Reshaping a Minibinder Against a Bacterial Cyclase

A phenylalanine stood out on the surface of the target, a bacterial cyclase, offering an aromatic ring in a largely helical site otherwise rich in lysines, arginines and aspartates. Against this site lay a helical minibinder of 89 residues. All structures and binding changes described here were computational predictions, and none was observed experimentally.

Target sequence: MYRIIVTAEVEDAKKWEKGFRTHGDLFRDQTITALHFTVTKQNEACLYIECDDADTYFKLMDSDATAKAMKFDGVKRETVKIYQLDKVFDL

Starting binder sequence: SLEEEIEELEEEVEKLEEDPDIDEILLYALKFFIEILKDMVKEGPSEESKKLARRIYRYAKKIQRKKGLDKVEELIEKMDELFEKIVSQ

Computed backbone of the complex, before any changes:
């Protein structure tokens, strides 16, 4: 299981969230098994993702289908940052 | 023409914007589906665009059925029929 953080700027928070909620099948194809997110009043989206196959996730993130969805939802693609969490601090 | 058929469906979707019973997310999905169809006619269908269209269709159909929106059912079926017509050419 892989843990990923995604941040991006969006054109409009309300529009973005409406579109985001339509992509469940795309997220399942990306092997996402858990997804938690927020979007701020400053139009910043932050996602926490768990997925089974990081290579499939990254391949589909580069796909034309994902690009079309991001464009229609108003994601500023150049601002997308992806962090794969690979270190543990045991409490 | 396919463009004319898409425009007719787009007009039906625009009329739904005035309907207070129509879910905003469903309406958004229908508009996105129309955009995918326009891209397919202009650029030709691809495996990625077909999968994207089918994902959005399944979502729209799920919401339509969950909320019992009979007036949208025929529109969604027309969209699926036009999609199949486009991809079969």
């Amino acid at each position: 299981m892989y843990r990923i953080i995604v941040t991006a700027e969006v054109e409009d928070a309300k529009k973005w969230e409406k579109g985001f909620r339509t992509h469940g099948d795309l997220f399942r194809d990306q092997t996402i098994t858990a997804l938690h997110f927020t979007v701020t009043k400053q139009n910043e989206a932050c996602l926490y993702i768990e997925c089974d196959d990081a290579d499939t996730y990254f391949k589909l993130m580069d796909s034309d289908a994902t690009a079309k969805a991001m464009k229609f939802d108003g994601v500023k693609r150049e601002t997308v940052k992806i962090y794969q969490l690979d270190k543990v601090f045991d409490l | 023409s396919l463009e004319e058929e898409i425009e007719e469906l787009e007009e039906e979707v625009e009329k739904l914007e005035e309907d207070p019973d129509i879910d905003e997310i469903l309406l958004y999905a229908l508009k996105f589906f129309i955009e995918i169809l326009k891209d397919m006619v202009k650029e030709g269908p691809s495996e990625e665009s077909k999968k994207l269209a089918r994902r959005i269709y399944r979502y729209a159909k799920k919401i339509q059925r969950k909320k019992g929106l009979d007036k949208v059912e025929e529109l969604i079926e027309k969209m699926d029929e036009l999609f199949e017509k486009i991809v079969s050419q």

The binder met the target with its second and third helices. From helix 2, Y28 and F32 lay against that phenylalanine, target F72, while E24 paired with target K18, and D39 and E43 paired with target K68. From helix 3, E48 and L52 sat by target A65, R55 and R58 formed salt bridges with target D29 and D25, and Y59 rested on target T22. Each design below was made from, and compared with, the best sequence so far, called the parent sequence. All replacements were in the binder.

Design 1. With R55Q, the binder was likely tighter than the parent sequence. In helix 3, the arginine had lain across target D25 and L26 and formed a salt bridge with D29. The glutamine lost L26 but stayed against D25 and hydrogen-bonded to D29. Meanwhile, binder K51 took up a salt bridge with D29, and binder Y59 gained a hydrogen bond to the backbone of target R21. The smaller, neutral side chain may have let a neighbor supply the positive charge while remaining a polar partner itself. R55Q was carried forward.

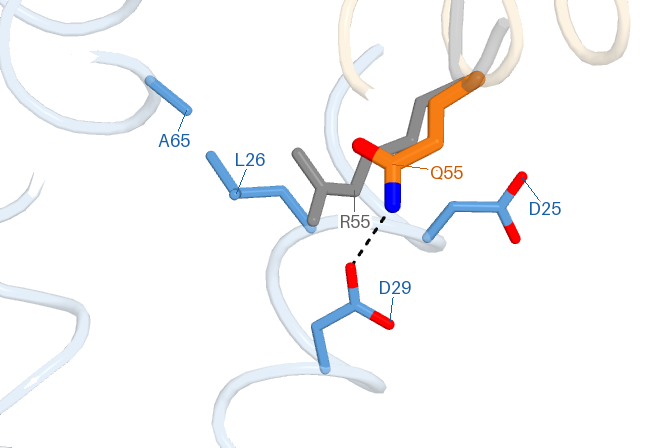
R55Q beside target D25, L26 and D29, with the old side chain in gray, the new one in orange and target residues in blue. Only one of the repeated predictions is pictured each time, with dashes for its possible hydrogen bonds; the text follows the consensus of the predictions, so the two can differ.

Design 2. When I56Q was introduced, predicted binding became far looser. Both isoleucine and glutamine at this helix 3 position only grazed target T22 and H23, and the hydrogen bond from binder Y59 to target R21 disappeared. These small changes did not explain so large a loss, although a long polar side chain may have been hard to accommodate here. The parent sequence was retained.

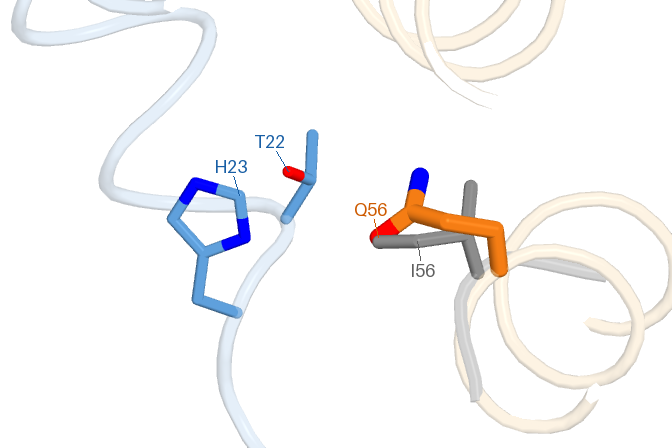
I56Q with target T22 and H23.

Design 3. The variant combining M40L and Y59T was expected to bind more strongly than the parent sequence. Position 40, in helix 2, had no lasting target contact with either side chain. In helix 3, threonine preserved the tyrosine's contact with target T22 but hydrogen-bonded to the backbone of T22 instead of R21. Binder I25 also came to rest against target R21. A short hydroxyl-bearing residue may have allowed a closer approach, but a contribution from M40L could not be excluded. Both replacements were kept.

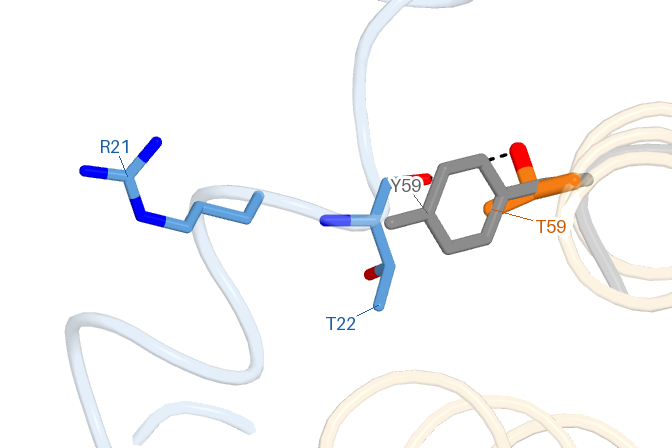
Y59T with target R21 and T22.

Design 4. With E43Y and Q55V together, the binder was likely much looser than the parent sequence. Tyrosine at position 43, in helix 2, gave up the salt bridge to target K68 and found no steady partner. Valine at position 55 still touched target D25, but its hydrocarbon side chain could not hydrogen-bond to D29. A new contact between binder E48 and target S63 evidently did not compensate. Each replacement removed a polar interaction with a charged residue, so either could have caused the loss, and neither was kept.

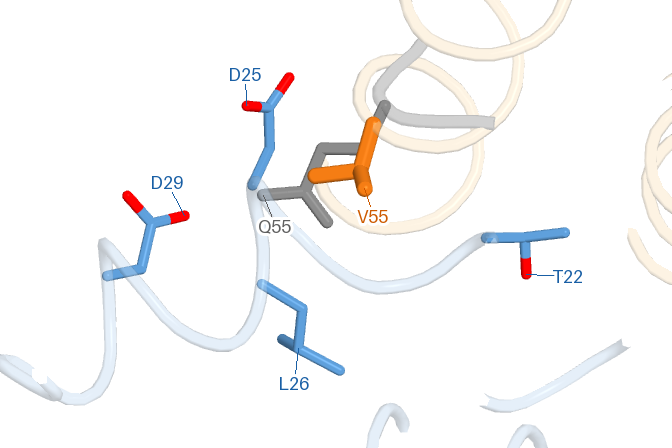
Q55V with target T22, D25, L26 and D29.

Design 5. Introducing K31A left predicted binding about steady. The lysine in helix 2 had only brushed target F72, whereas the alanine settled against the ring, and binder Y28 gained a hydrogen bond to the backbone of target D73. These added contacts brought no clear benefit, and the lysine's charge appeared dispensable. The parent sequence stayed as it was.

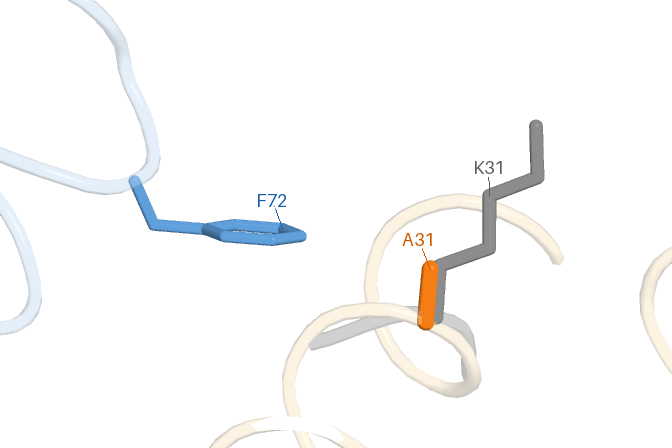
K31A with target F72.

Design 6. The E24I variant was predicted to bind more strongly than the parent sequence. The glutamate in helix 2 had both touched target K18 and formed a salt bridge with it; isoleucine kept only the nonpolar contact. A lysine has a long hydrocarbon stem, and covering it may have been worth more than an exposed ion pair, for which water competes. The wider interface also shifted. Binder K31 moved against target F72 and binder D39 against target K68, while binder E43 came near the like charge of target D64. Binder Y28 lost its contact with target G19 and its hydrogen bonds to D73 and the F72 backbone. E24I was carried forward.

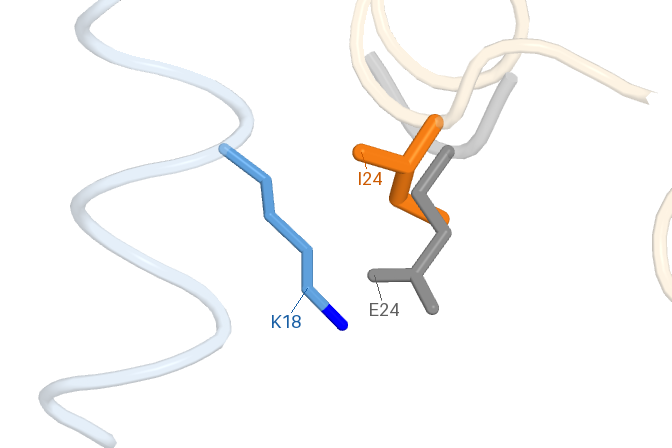
E24I with target K18.

Design 7. With D39G, the binder was likely far looser than the parent sequence. The aspartate in helix 2 had lain against target K68 and formed a salt bridge with it. After the replacement, the binder could no longer be placed reliably on the target. Glycine removed the carboxylate and also tends to destabilize helices, so either effect could have contributed. D39 was retained.

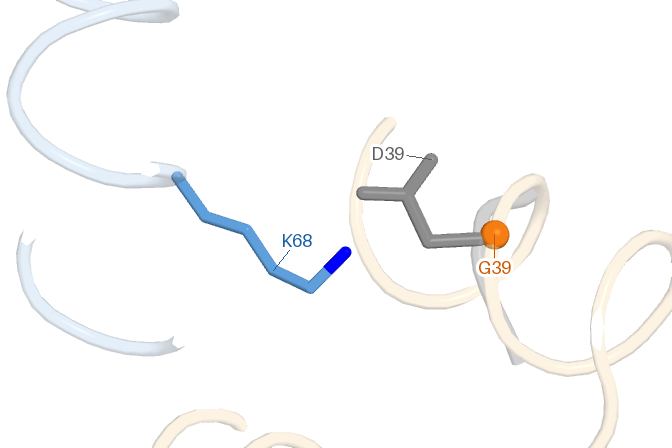
D39G, laid onto the parent's pose, with target K68.

Design 8. When Y28K, F32Y and L52F were introduced together, expected binding fell sharply. In the parent, Y28 had bridged target K18 and F72, F32 had nestled among target H23, K68, A69 and F72, and L52 in helix 3 had covered target A65 and K68. The variant had no dependable binding arrangement. It put a positive charge near K18, added a hydroxyl to a closely surrounded ring and enlarged the leucine. Any of these could have been harmful, and all were discarded.

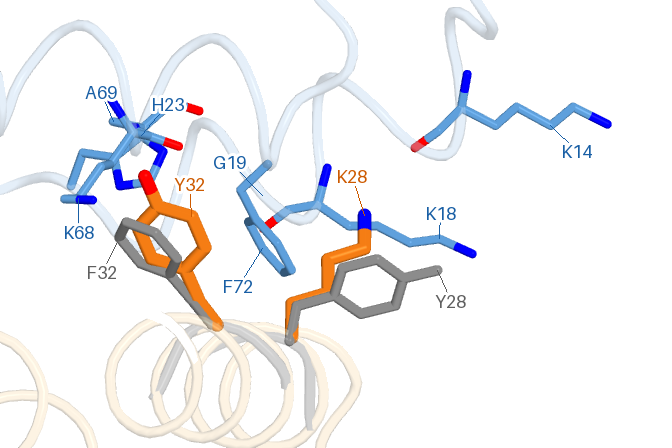
F32Y and Y28K, laid onto the parent's pose, with target K18, H23, K68, A69 and F72.

Design 9. The I56S variant was predicted to bind on par with the parent sequence. The isoleucine's faint contact with target T22 vanished, while binder I25 gained a contact with that residue. Since serine was tolerated, polarity alone could not account for the result with glutamine in design 2; the length or shape of that side chain more probably mattered. I56 stayed in place.

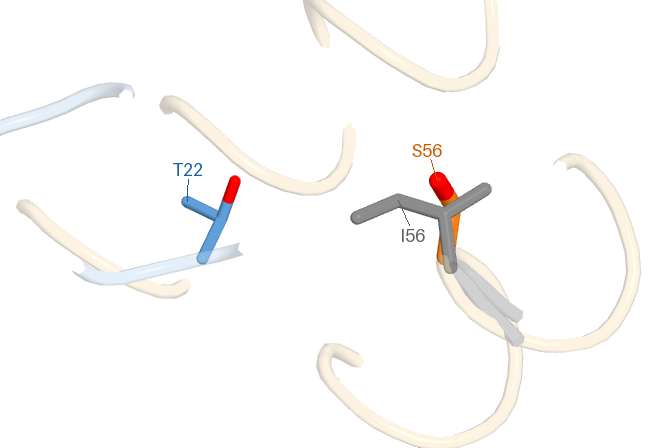
I56S with target T22.

Design 10. With Y28F and F32L, the binder was likely much looser than the parent sequence. Both original rings had contacted target F72, with Y28 also reaching K18 and F32 reaching H23, K68 and A69. The modelled position of the variant was too uncertain to assign new contacts. Although both replacements look conservative, one removed a hydroxyl and the other an aromatic ring, and this design could not separate their effects. Neither was adopted.

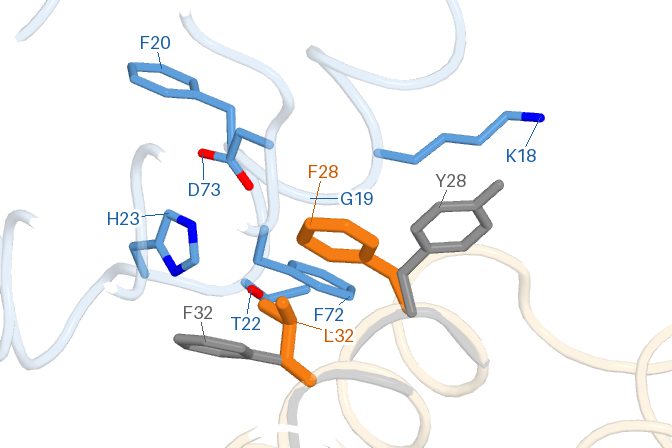
Y28F and F32L, laid onto the parent's pose, with target K18, H23 and F72.

Design 11. Introducing K42E, M79L and D80E produced little change in predicted binding. Position 42 lay in helix 2 and the other two in helix 4, and none made sustained contact with the target before or after. Even a charge reversal seemed to matter little away from the interface. The parent sequence was unchanged.

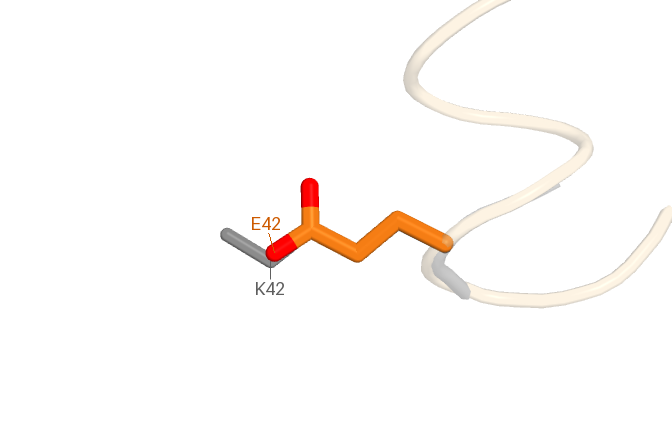
K42E, with no target residue near enough to be drawn.

Design 12. The A29Y variant was expected to bind far more weakly than the parent sequence. The alanine in helix 2 had sat directly against target T22, and with tyrosine no reliable complex emerged. Where a methyl group already reaches the target, there is often little room to spare, so the ring probably obstructed the close approach of the two helices. A29 was retained.

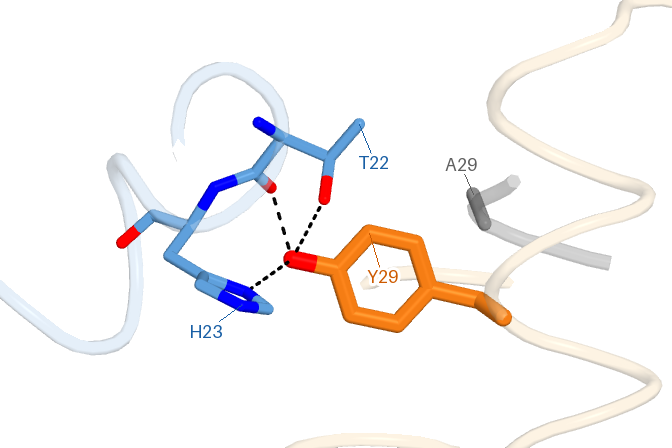
A29Y with target T22 and H23.

Design 13. With F32L alone, the binder was likely far looser than the parent sequence. The phenylalanine had filled the space bounded by target H23, K68, A69 and F72, and the leucine variant could not be docked with any certainty. Hydrophobicity was apparently insufficient without the breadth of a flat ring. This replacement was enough to account for the loss in design 10, leaving the effect of Y28F unknown. F32 was kept.

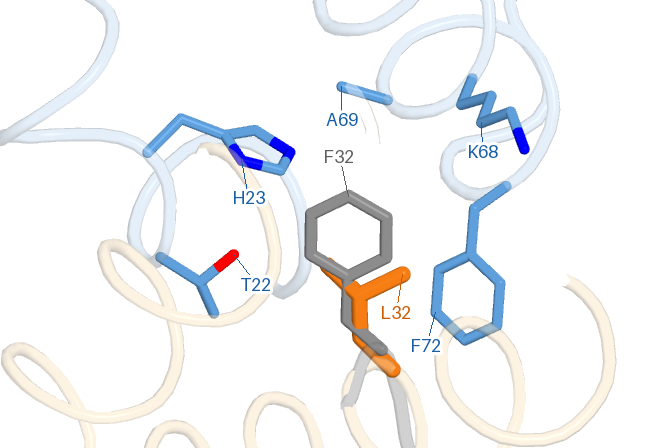
F32L with target H23, K68, A69 and F72.

Design 14. When E14K, E35F and S49I were introduced together, predicted binding became tighter. Position 14, in helix 1, remained away from the target. In helix 2, E35 had touched only target F72, whereas phenylalanine spanned K68, K71 and F72. In helix 3, S49 had skimmed target D64 and K68, whereas isoleucine lay against D64 and A65. Binder I36 gained contact with target K68 as binder L52 lost it. Broader nonpolar coverage of this target helix was a plausible cause, although no single replacement could be credited. All three were carried forward.

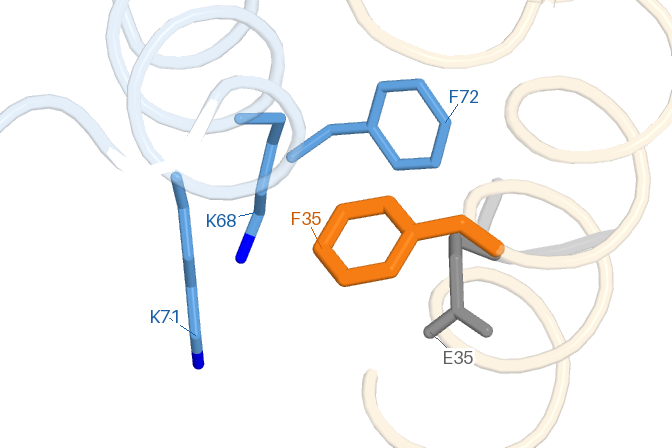
E35F with target K68, K71 and F72.

Design 15. The K31R variant was predicted to bind about as well as the parent sequence. Arginine leaned on target F72 just as lysine had, and binder Y28 regained contact with target G19. Together with the earlier alanine, this suggested that position 31 accepted quite different side chains beside the ring. K31 remained.

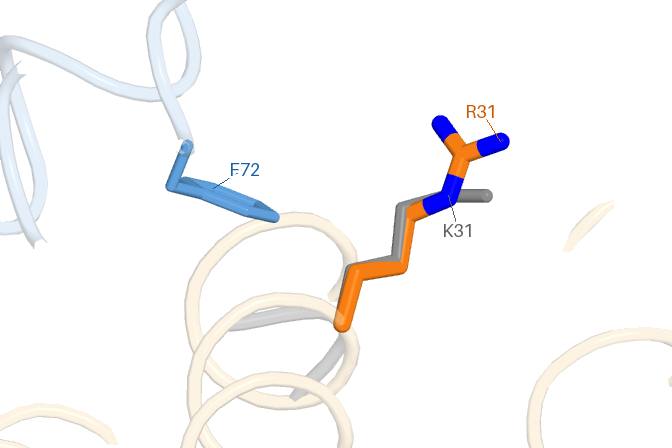
K31R with target F72.

Design 16. With D39A, the binder was likely much looser than the parent sequence. Alanine could not reproduce the aspartate's salt bridge to target K68, and the variant had no well-defined placement. Because alanine favors helices, backbone flexibility could not explain both this result and that of glycine in design 7. The common factor was loss of the acidic side chain, which pointed to the K68 pairing as an anchor. D39 again stayed.

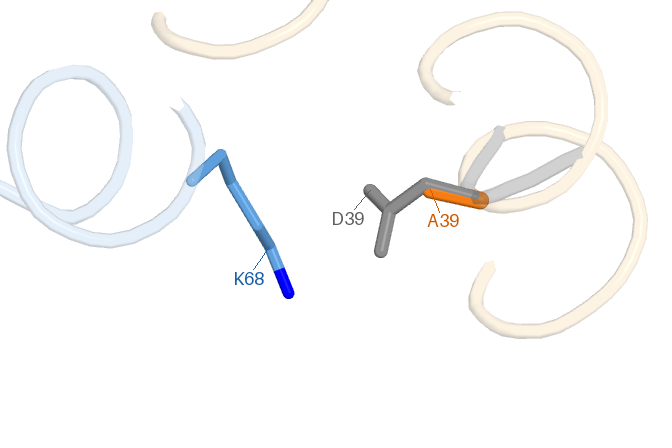
D39A, laid onto the parent's pose, with target K68.

Design 17. Introducing F35M held predicted binding roughly steady. Methionine preserved the contacts with target K68 and F72 but lost K71, while binder I25 gained target T22 and binder I49 gained target K68. A long, flexible nonpolar side chain thus seemed able to stand in for the ring at this position. With no clear advantage to the change, F35 was retained.

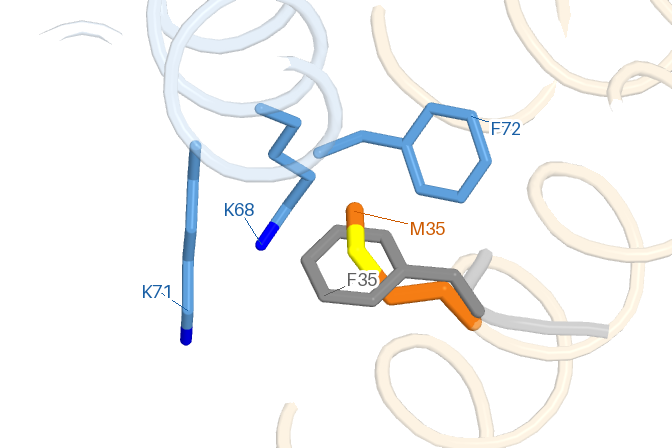
F35M with target K68, K71 and F72.

Design 18. The variant carrying A29L, F32H and E48R was expected to bind far more weakly than the parent sequence. A29 had touched target T22, and F32 had contacted target H23, A69 and F72. In helix 3, E48 had hydrogen-bonded to target S63 and the backbone of D64 and A65, where a carboxylate is well suited to cap the start of a helix. No trustworthy arrangement was found for the variant. Crowding at 29, a smaller polar ring at 32 and charge reversal at 48 were all plausible causes. None was kept.

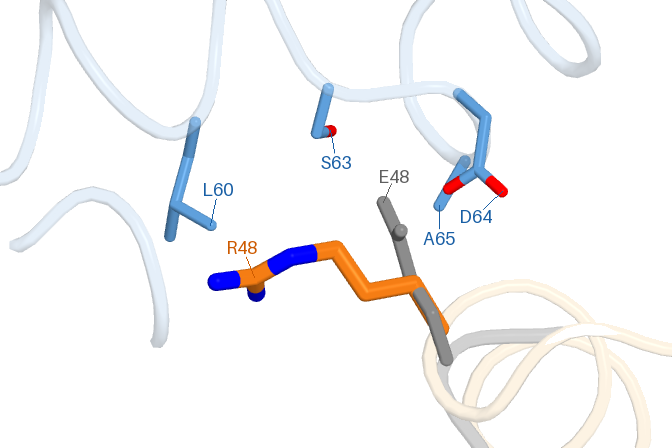
E48R with target S63, D64 and A65.

Design 19. With Y28W, F35L and I49L, the binder was likely looser than the parent sequence. Tryptophan touched target K18 and F72, as tyrosine had. Leucine at 35 kept target F72 but lost K68 and K71, and leucine at 49 exchanged target D64 and A65 for K68. Thinner coverage of this target helix may have caused the decline, but the three effects were not separable. The parent sequence was retained.

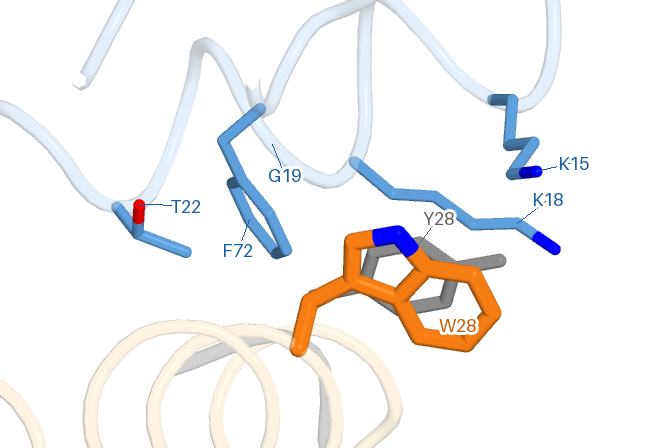
Y28W with target K15, K18, G19 and F72.

The best sequence overall was design 14, which carried E14K, E24I, E35F, M40L, S49I, R55Q and Y59T. It was predicted to bind far better than the starting binder, with a confidently modelled interface.

Final binder sequence: SLEEEIEELEEEVKKLEEDPDIDIILLYALKFFIFILKDLVKEGPSEEIKKLARQIYRTAKKIQRKKGLDKVEELIEKMDELFEKIVSQ

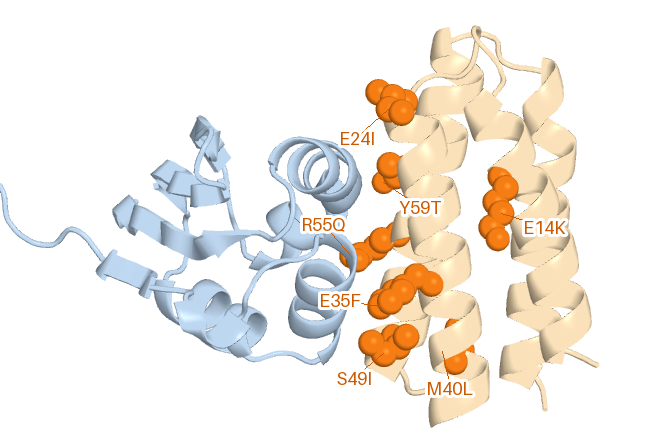
The final complex, with the target in pale blue, the binder in pale orange and side chains that differ from the start as orange spheres.

For this target, the predictions favored a nonpolar center around F72 with well-placed polar partners beside it. In binder helix 2, the clearest requirements were phenylalanine at 32, against target H23, A69 and F72, and aspartate at 39, paired with target K68. A small residue was favored at 29, facing target T22, and isoleucine was preferred to glutamate at 24, along target K18. Phenylalanine or methionine served at 35. Y28 bridged target K18 and F72, although it was never varied alone, and position 31 was permissive.

In helix 3, the predictions favored glutamine over arginine at 55, with binder K51 and R58 pairing with target D29 and D25. The best design also had E48 at the start of the target helix bearing D64 and A65, nonpolar I49 and L52 over A65, and T59 against target T22, though their individual contributions were not established. The changes to avoid were bulk at 29, loss of the ring at 32, removal of the acid at 39 and glutamine at 56.